Researcher: The target is a BD-FAE-like domain-containing protein from Mycobacteriaceae: MGARANIGDYGGDPGFVAVAGCSAGGHLASLAGLTPGDPDFRGELDDDADTSVDAVVSIYGRYDWEDTSTATRRNFQSFLERVVVRRSQSRHPEVFAAASPLARIHEDAPPFFLIHGELDTIIPVGEARHFRDALDATSRNPVVYSEIPRAGHAFDLVDTSHARRCAVEVGRFLDDVRASRVENRPAAAV

The starting design is a 64-residue minibinder: SWTLIIIDPFREGDKVVVVVVVVTYDDDDDTTTPRVYTFESDDSDLLDSLASLALLRAIEELRQ

Folding the sequences together gives this model.
């Protein structure tokens, strides 16, 4: 029923594909958008599979898996070492860098839409502002950033008006990117 | 029309679980069609690689 994929329709027309996620999903969505075709992540896929995405939406995401310059940052890195990666960063710095969206930014990064609550106590807003600034400094494509005043982590789960407003903003962003892609992109190979 | 891929990873014990929701929006009738995929791995040492593989497989299925 809903499980049958109509892949032929998508394969015959390249379409517009965006990826999105919240919190840890925002990290993964950002990483996927920044690393199409990366052999570190390709694994079982066919060598010629197109893994690129046309836009990324990350909502209260995490972007830096490397920085240990403050106590707060070191506490998060320690959590990654103990719980998520299960490896020491000092002995395996390449694993942490490879999985850090901030370390994977490049000039052809797709358009990004970042949304974050100002008072997020799980992922401090400064981390989102830093990622926005780093993307804006390097990427040729737009970076859109929406900071919600007085909102905490997972603001969309506790306030349906925030969730609806975010959905509208995301839809508008995707429409804008799709329109710009048609105007500014020559007939692309797909 | 457009396709939105929503990724929701989480840890369940020693497993990594990645839920991928693929939403296709049809401009003609203003409807969305969600499909849900779930991927699991018991090897936490490769968490970021396995989550990325699940995402890339979902993207590949959409673009075929």
């Amino acid at each position: 029923m809903g499980a049958r994929a109509n892949i032929g329709d998508y394969g015959g027309d390249p379409g517009f594909v965006a990826v999105a996620g919240c919190s840890a999903g925002g990290h993964l969505a950002s990483l996927a958008g920044l690393t199409p075709g990366d052999p570190d992540f390709r694994g079982e896929l066919d060598d010629d599979a197109d893994t690129s995405v046309d836009a990324v939406v990350s909502i209260y995401g995490r972007y830096d898996w490397e920085d240990t310059s403050t106590a707060t940052r070191r506490n998060f890195q320690s959590f990654l070492e103990r719980v998520v990666v299960r490896r020491s960063q000092s002995r395996h710095p390449e694993v942490f860098a490879a999985a850090s969206p901030l370390a994977r930014i490049h000039e052809d990064a797709p358009p990004f839409f970042l949304i974050h609550g100002e008072l997020d106590t799980i992922i401090p807003v400064g981390e989102a502002r830093h990622f926005r600034d780093a993307l804006d400094a390097t990427s040729r494509n737009p970076v859109v950033y929406s900071e919600i005043p007085r909102a905490g982590h997972a603001f969309d789960l506790v306030d349906t008006s925030h969730a609806r407003r975010c959905a509208v903003e995301v839809g508008r962003f995707l429409d804008d990117v799709r329109a710009s892609r048609v105007e500014n992109r020559p007939a692309a190979a797909v | 029309s457009w396709t939105l891929i929503i990724i929701d990873p989480f840890r369940e014990g020693d497993k990594v679980v990645v839920v991928v929701v693929v939403v296709t929006y049809d401009d003609d009738d203003d409807t969305t069609t969600p499909r849900v995929y779930t991927f699991e791995s018991d090897d936490s040492d490769l968490l970021d690689s396995l989550a990325s593989l699940a995402l890339l497989r979902a993207i590949e299925e959409l673009r075929q």

Where does it sit?

Modeller: Its first strand pairs with the target strand running from F16 to A20. Its helix lies across target L28, A32 and F41 and reaches the loop from E44 to D54. Every structure and change in binding here is computed, not measured.

Researcher: What does E61L do, in the binder's helix?

Modeller: It is predicted to leave binding about the same. Glutamate rests against target I7, while leucine meets target A3 instead. A few contacts appear elsewhere without net benefit, so the starting design remains the parent.

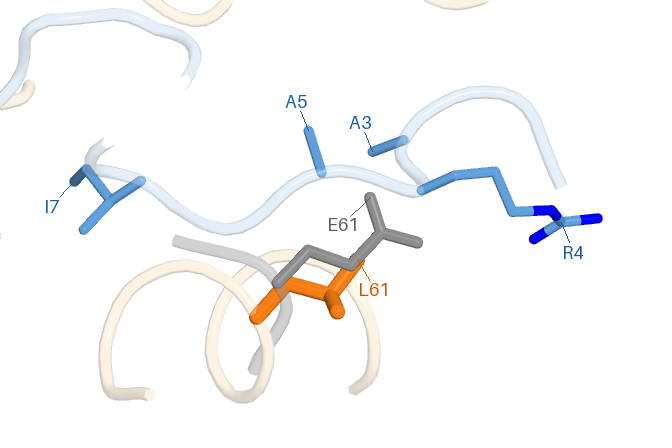
E61L beside target A3 and I7, with the old side chain gray, the new one orange and target residues blue. Only one of the repeated predictions is pictured each time, with dashes for its possible hydrogen bonds; the text follows the consensus of the predictions, so the two can differ.

Researcher: And D48E, earlier in the helix?

Modeller: No real change in binding is expected. Aspartate only grazes target A99, and the longer glutamate only grazes target L28, V84 and V95. These nonpolar residues offer neither acid a charged partner. The parent stays.

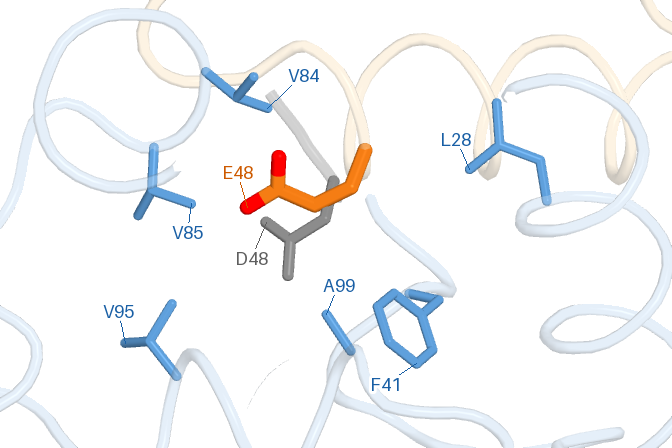
D48E with target L28, V84, V95 and A99.

Researcher: What about R63G, at the helix's end?

Modeller: Predicted binding holds roughly steady. Arginine lies against target V17, forms salt bridges with target D50 and D54, and hydrogen-bonds to the backbone of target S52. Glycine loses all this and just brushes target Y10. The binder also shifts and sheds some helix contacts, so the contacts don't explain the even result. The mutation is not kept.

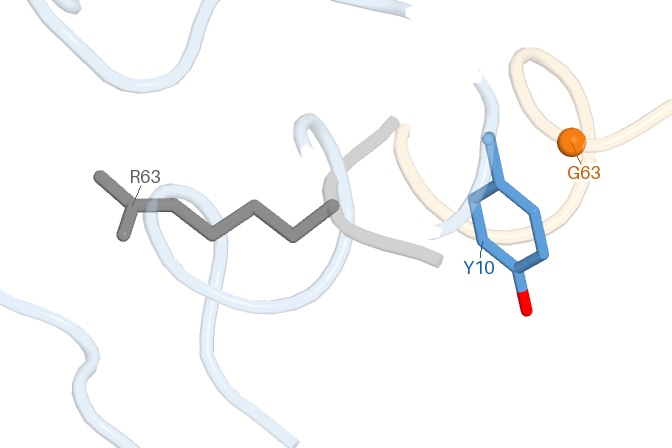
R63G near target Y10, with the old binder laid onto the new pose.

Researcher: How does T3L fare, in the first strand?

Modeller: This mutant is expected to be a weaker binder. The threonine's backbone hydrogen-bonds to target F16 and A18, but with leucine no reliable placement emerges. Leucine has the same backbone groups, so perhaps its bulk disturbs the pairing.

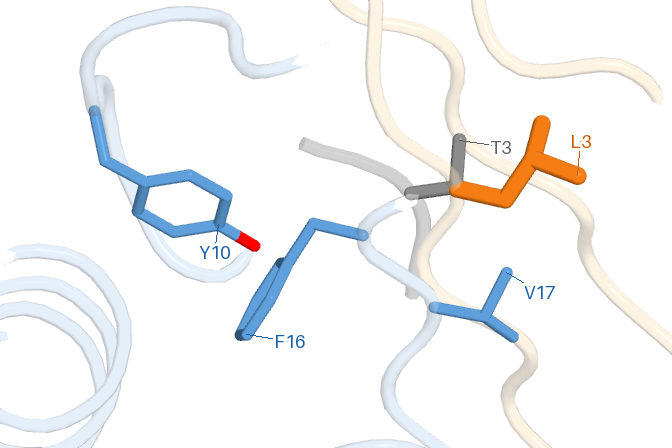
T3L with target Y10, F16 and V17.

Researcher: And I7H, further along that strand?

Modeller: I7H is predicted to weaken binding. Isoleucine sits against target V19, L28 and A29 while its backbone bonds to target A20. The mutant's position is uncertain, but a polar ring plausibly fits this nonpolar patch poorly.

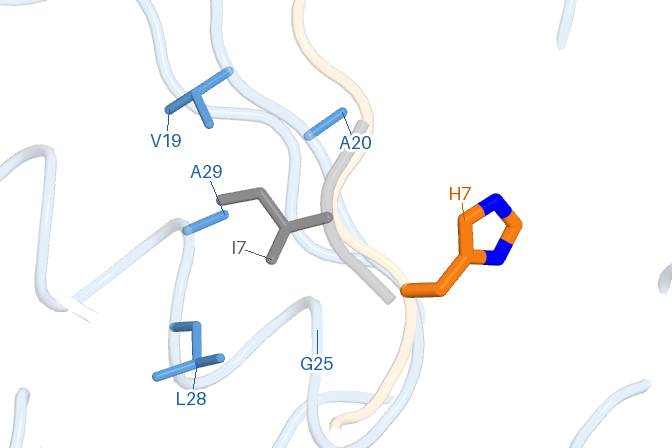
I7H near target V19, L28 and A29, with the mutant laid onto the parent's pose.

Researcher: What happens with E60Q, in the helix?

Modeller: It is expected to bind much like the parent. Glutamine keeps the contact with target A49 and removes a negative charge near target D46, while binder I7 loses touch with target L28. Any repulsion relieved seems minor, and the parent is unchanged.

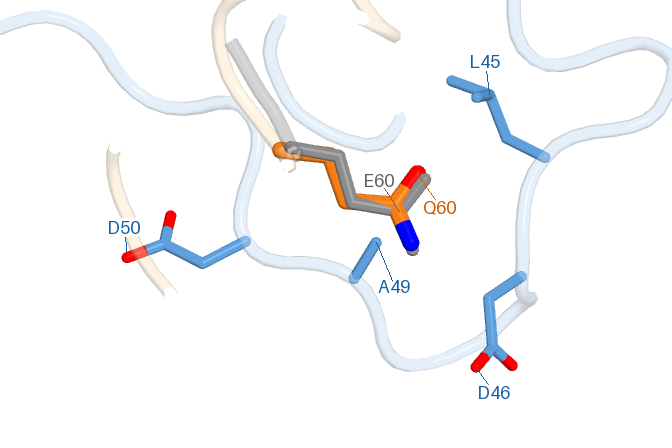
E60Q with target D46 and A49.

Researcher: And L4V, in the first strand?

Modeller: The prediction is for essentially unchanged binding. Leucine lies on target A18 and A20, whereas the shorter valine only skims target A18 and L174. Two helix contacts also lapse. The lost packing apparently matters little, and leucine stays.

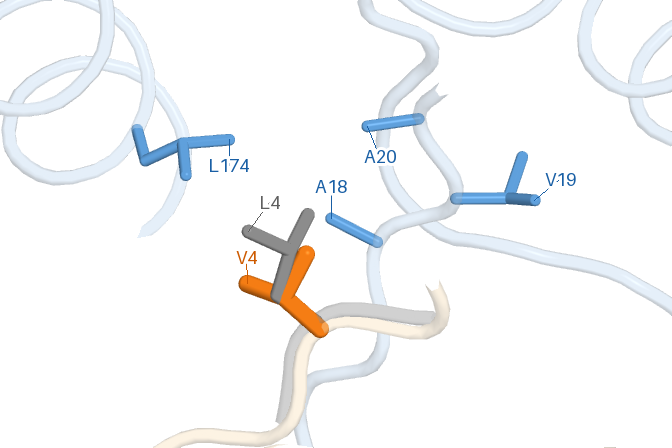
L4V with target A18, A20 and L174.

Researcher: What about Y37F, L53K and E60R together?

Modeller: Together they are predicted to make little difference. Binder position 37, in the third strand, has no lasting target contact either way, and helix position 53 stays at the fringe near target F41. Arginine at 60 keeps the contact with target A49 but gains no salt bridge to target D46. None is carried forward.

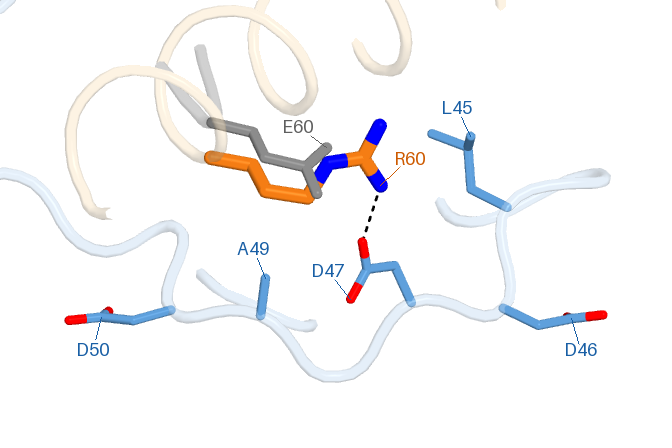
E60R with target D46, D47 and A49.

Researcher: What does P9L do, in the first strand?

Modeller: It is predicted to weaken binding. Proline nestles against target A24, G25 and L28, and the leucine mutant finds no dependable pose. A compact, rigid ring may suit these small target residues better than a projecting side chain.

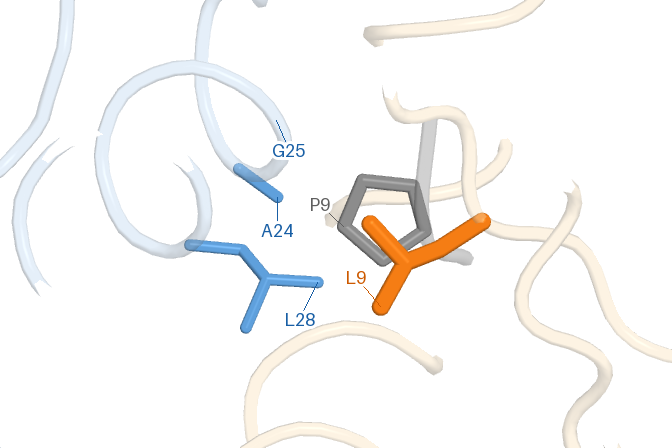
P9L with target A24, G25 and L28.

Researcher: And S52F, midway along the binder's helix?

Modeller: This mutant is expected to be a stronger binder. Serine touches only target F41, while phenylalanine reaches target L28, L31, A32 and F41. The ring probably fills a hydrophobic pocket that serine leaves largely empty. Neighbouring contacts rearrange, and binder R63 loses its salt bridge to target D50. This becomes the parent.

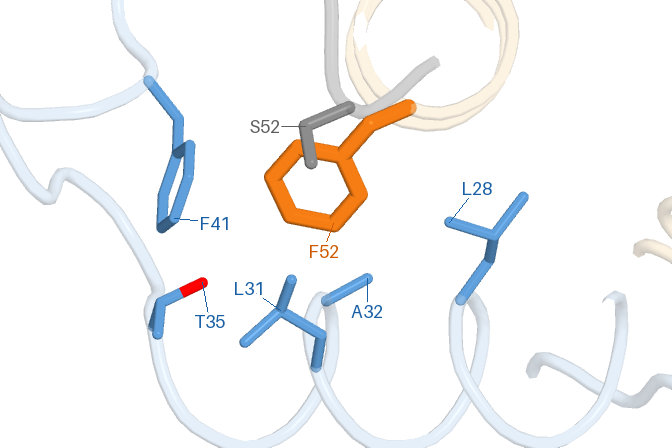
S52F with target L28, L31, A32 and F41.

Researcher: How does I7M fare on that parent?

Modeller: A much weaker binder is expected. Isoleucine now rests on target G25 and L28, still bonding to the backbone of target A20, and methionine yields no trustworthy pose. With histidine also disfavoured, nonpolar character alone seems insufficient. A side chain branched close to the backbone, which favours strands, may matter.

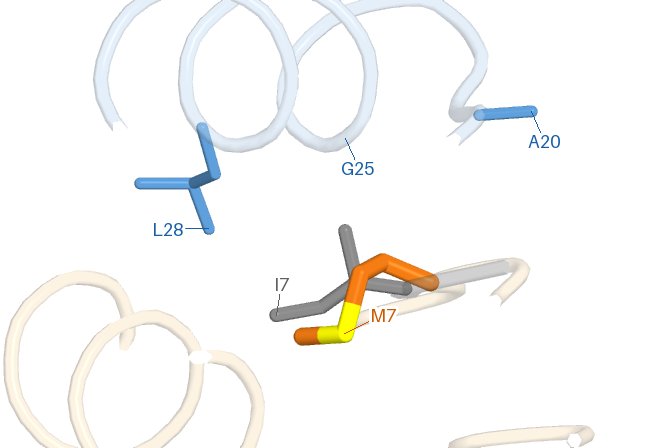
I7M with target A20, G25 and L28.

Researcher: What about L62A, near the helix's end?

Modeller: L62A is predicted to strengthen binding considerably. Both residues touch target V17, and elsewhere two strand contacts disappear, as does the closeness of binder R11 to the like-charged target R86. Alanine may ease crowding and favours a helix, but the contacts don't account for so large a gain. This is the new parent.

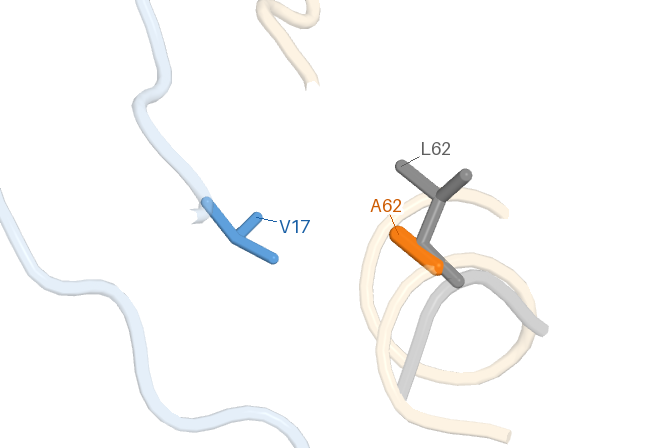
L62A with target V17.

Researcher: And T3S, D45Y and R63T in combination?

Modeller: They are predicted to weaken binding sharply. Serine preserves the backbone bonds to target F16 and A18, and tyrosine, like aspartate, lies against target R86. Threonine at 63 touches target V17 and bonds to the backbone of target D50, but loses the salt bridge to target D54 and the bonds to target G15 and S52. That loss is a plausible cause, though the three mutations aren't separated.

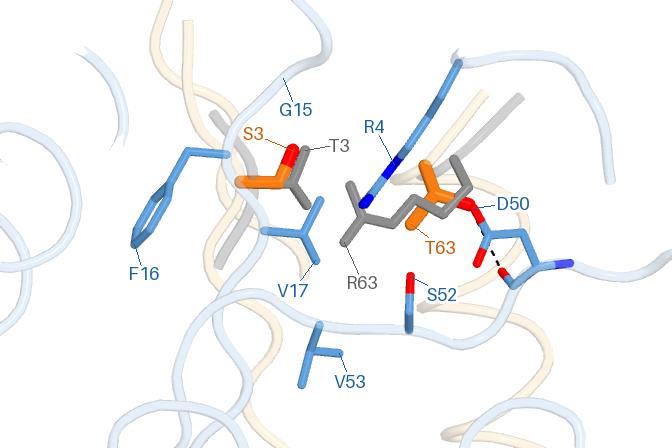
R63T and T3S with target G15, F16, V17, D50 and S52.

Researcher: What does L53I do, in the helix?

Modeller: Binding is expected to stay about level. Leucine hardly reaches target E44 and L45, and isoleucine makes no consistent contact, so the position looks peripheral. The parent keeps leucine.

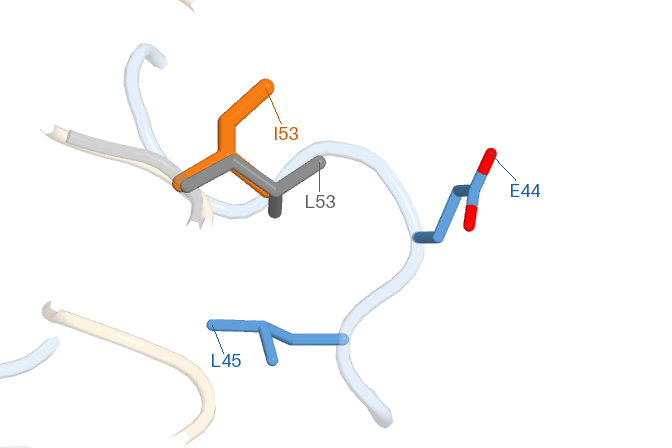
L53I with target E44 and L45.

Researcher: What about S44P, L46E and D48T, at the helix's start?

Modeller: The triple mutant is expected to be a stronger binder. Binder positions 44 and 46 have no persistent target contact before or after. Aspartate at 48 lies against target V84, while threonine only brushes target L28, W65 and V84. Proline and glutamate can suit a helix's first turn, and threonine removes a charge beside nonpolar residues, but the contacts don't explain the gain or single out a mutation. All three pass into the parent.

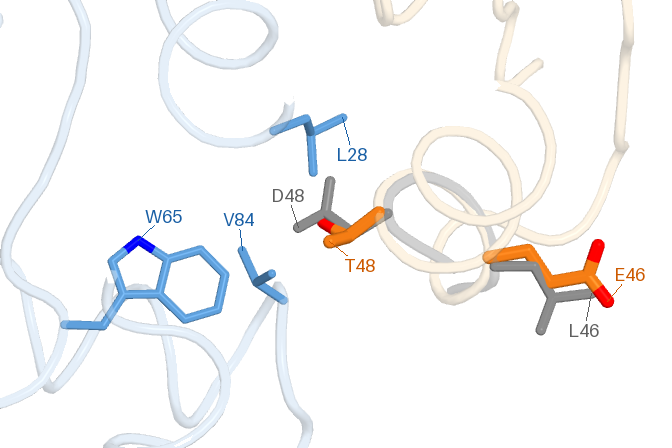
D48T and L46E with target L28, W65 and V84.

Researcher: And L4W, D28E and F52E together?

Modeller: This combination is predicted to weaken binding greatly. Tryptophan trades target A18 for target V170 and L174, while binder loop position 28 stays off the interface. Glutamate at 52 retains target F41 but loses target L28, L31 and A32. Replacing the ring with a charge beside that hydrophobic pocket is the likeliest cause, though tryptophan may contribute.

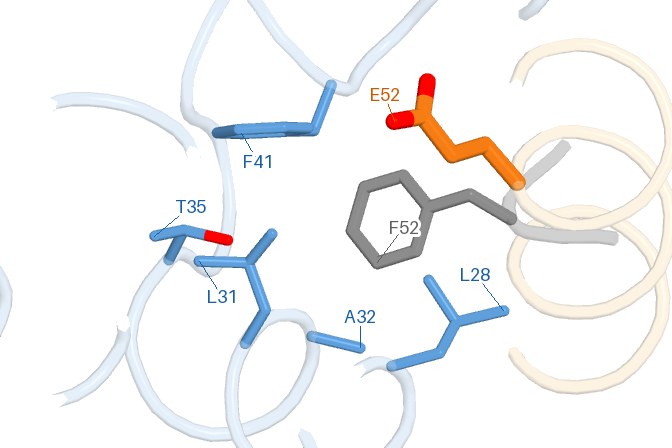
F52E with target L28, L31, A32 and F41.

Researcher: How does R63L fare?

Modeller: It is expected to be a far weaker binder. Leucine touches target V17, D50 and T51, but cannot replace arginine's hydrogen bonds to target G15 and S52 or its salt bridge to target D54. Those polar links seem important in this parent. Glycine's earlier tolerance came with a different parent and a shifted pose, so the need may depend on context.

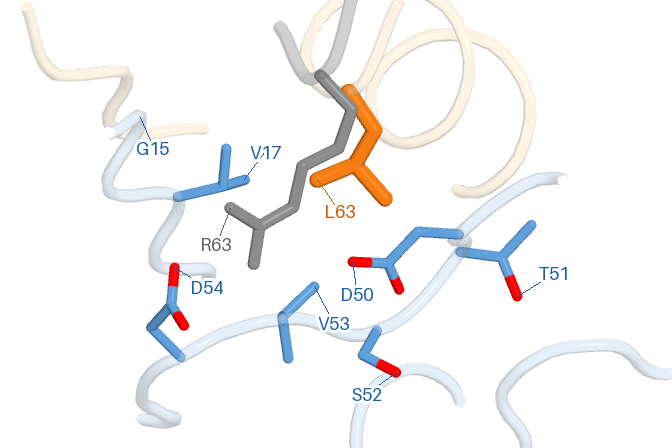
R63L with target G15, V17, D50, S52 and D54.

Researcher: And I7V, P9L and D45V together?

Modeller: Weaker binding is predicted. Valine at 7 preserves isoleucine's contacts with target A20, G25 and L28. Leucine at 9 keeps target A24 but loses target G25, and valine at 45 gives up aspartate's salt bridge to target R86. P9L is also disfavoured alone in the starting design, but its share here is unknown.

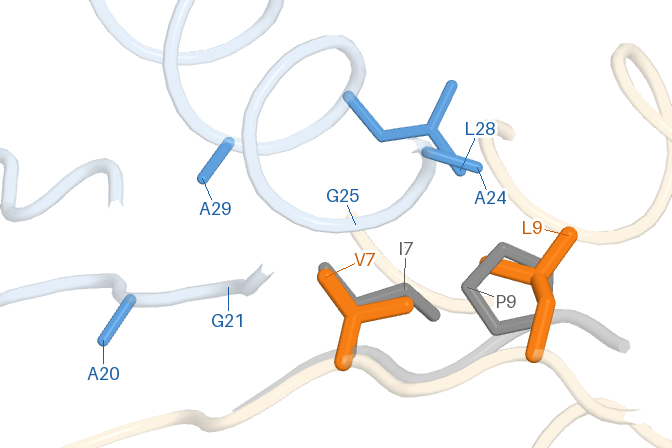
I7V and P9L with target A20, A24, G25 and L28.

Researcher: Which design comes out best overall?

Modeller: The one carrying S44P, L46E, D48T, S52F and L62A. It is expected to be a much stronger binder than the start, and its interface is modelled with confidence. Its sequence is: SWTLIIIDPFREGDKVVVVVVVVTYDDDDDTTTPRVYTFESDDPDELTSLAFLALLRAIEEARQ

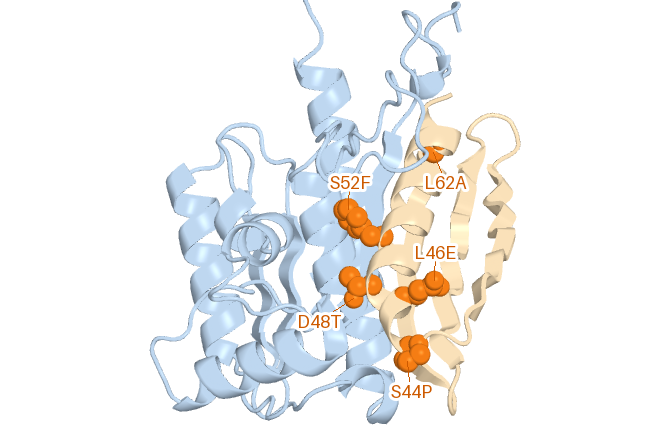
The final complex, with the target pale blue, the binder pale orange and side chains that differ from the start as orange spheres.

Researcher: So what does this target want from a binder?

Modeller: The predictions favour a strand paired with target F16, A18 and A20 through the backbone of binder positions 3, 5 and 7. They favour a small residue such as threonine at 3, isoleucine at 7, and proline at 9 against target A24 and G25.

On the binder's helix, they favour phenylalanine at 52 in the pocket of target L28, L31, A32 and F41, with nonpolar L55, L56 and I59 alongside. Alanine is preferred at 62, and in this pose arginine at 63, reaching target G15, S52 and D54. The P44, E46 and T48 set is supported only as a group. The modelled salt bridges from binder D27, D45 and R57 to target R178, R86 and E44 are present, but their individual worth is untested.

The predictions argue against leucine at binder positions 3, 9 and 63, histidine or methionine at 7, and probably a charge at 52. The changes tried at 53, 60 and 61 offer little predicted gain.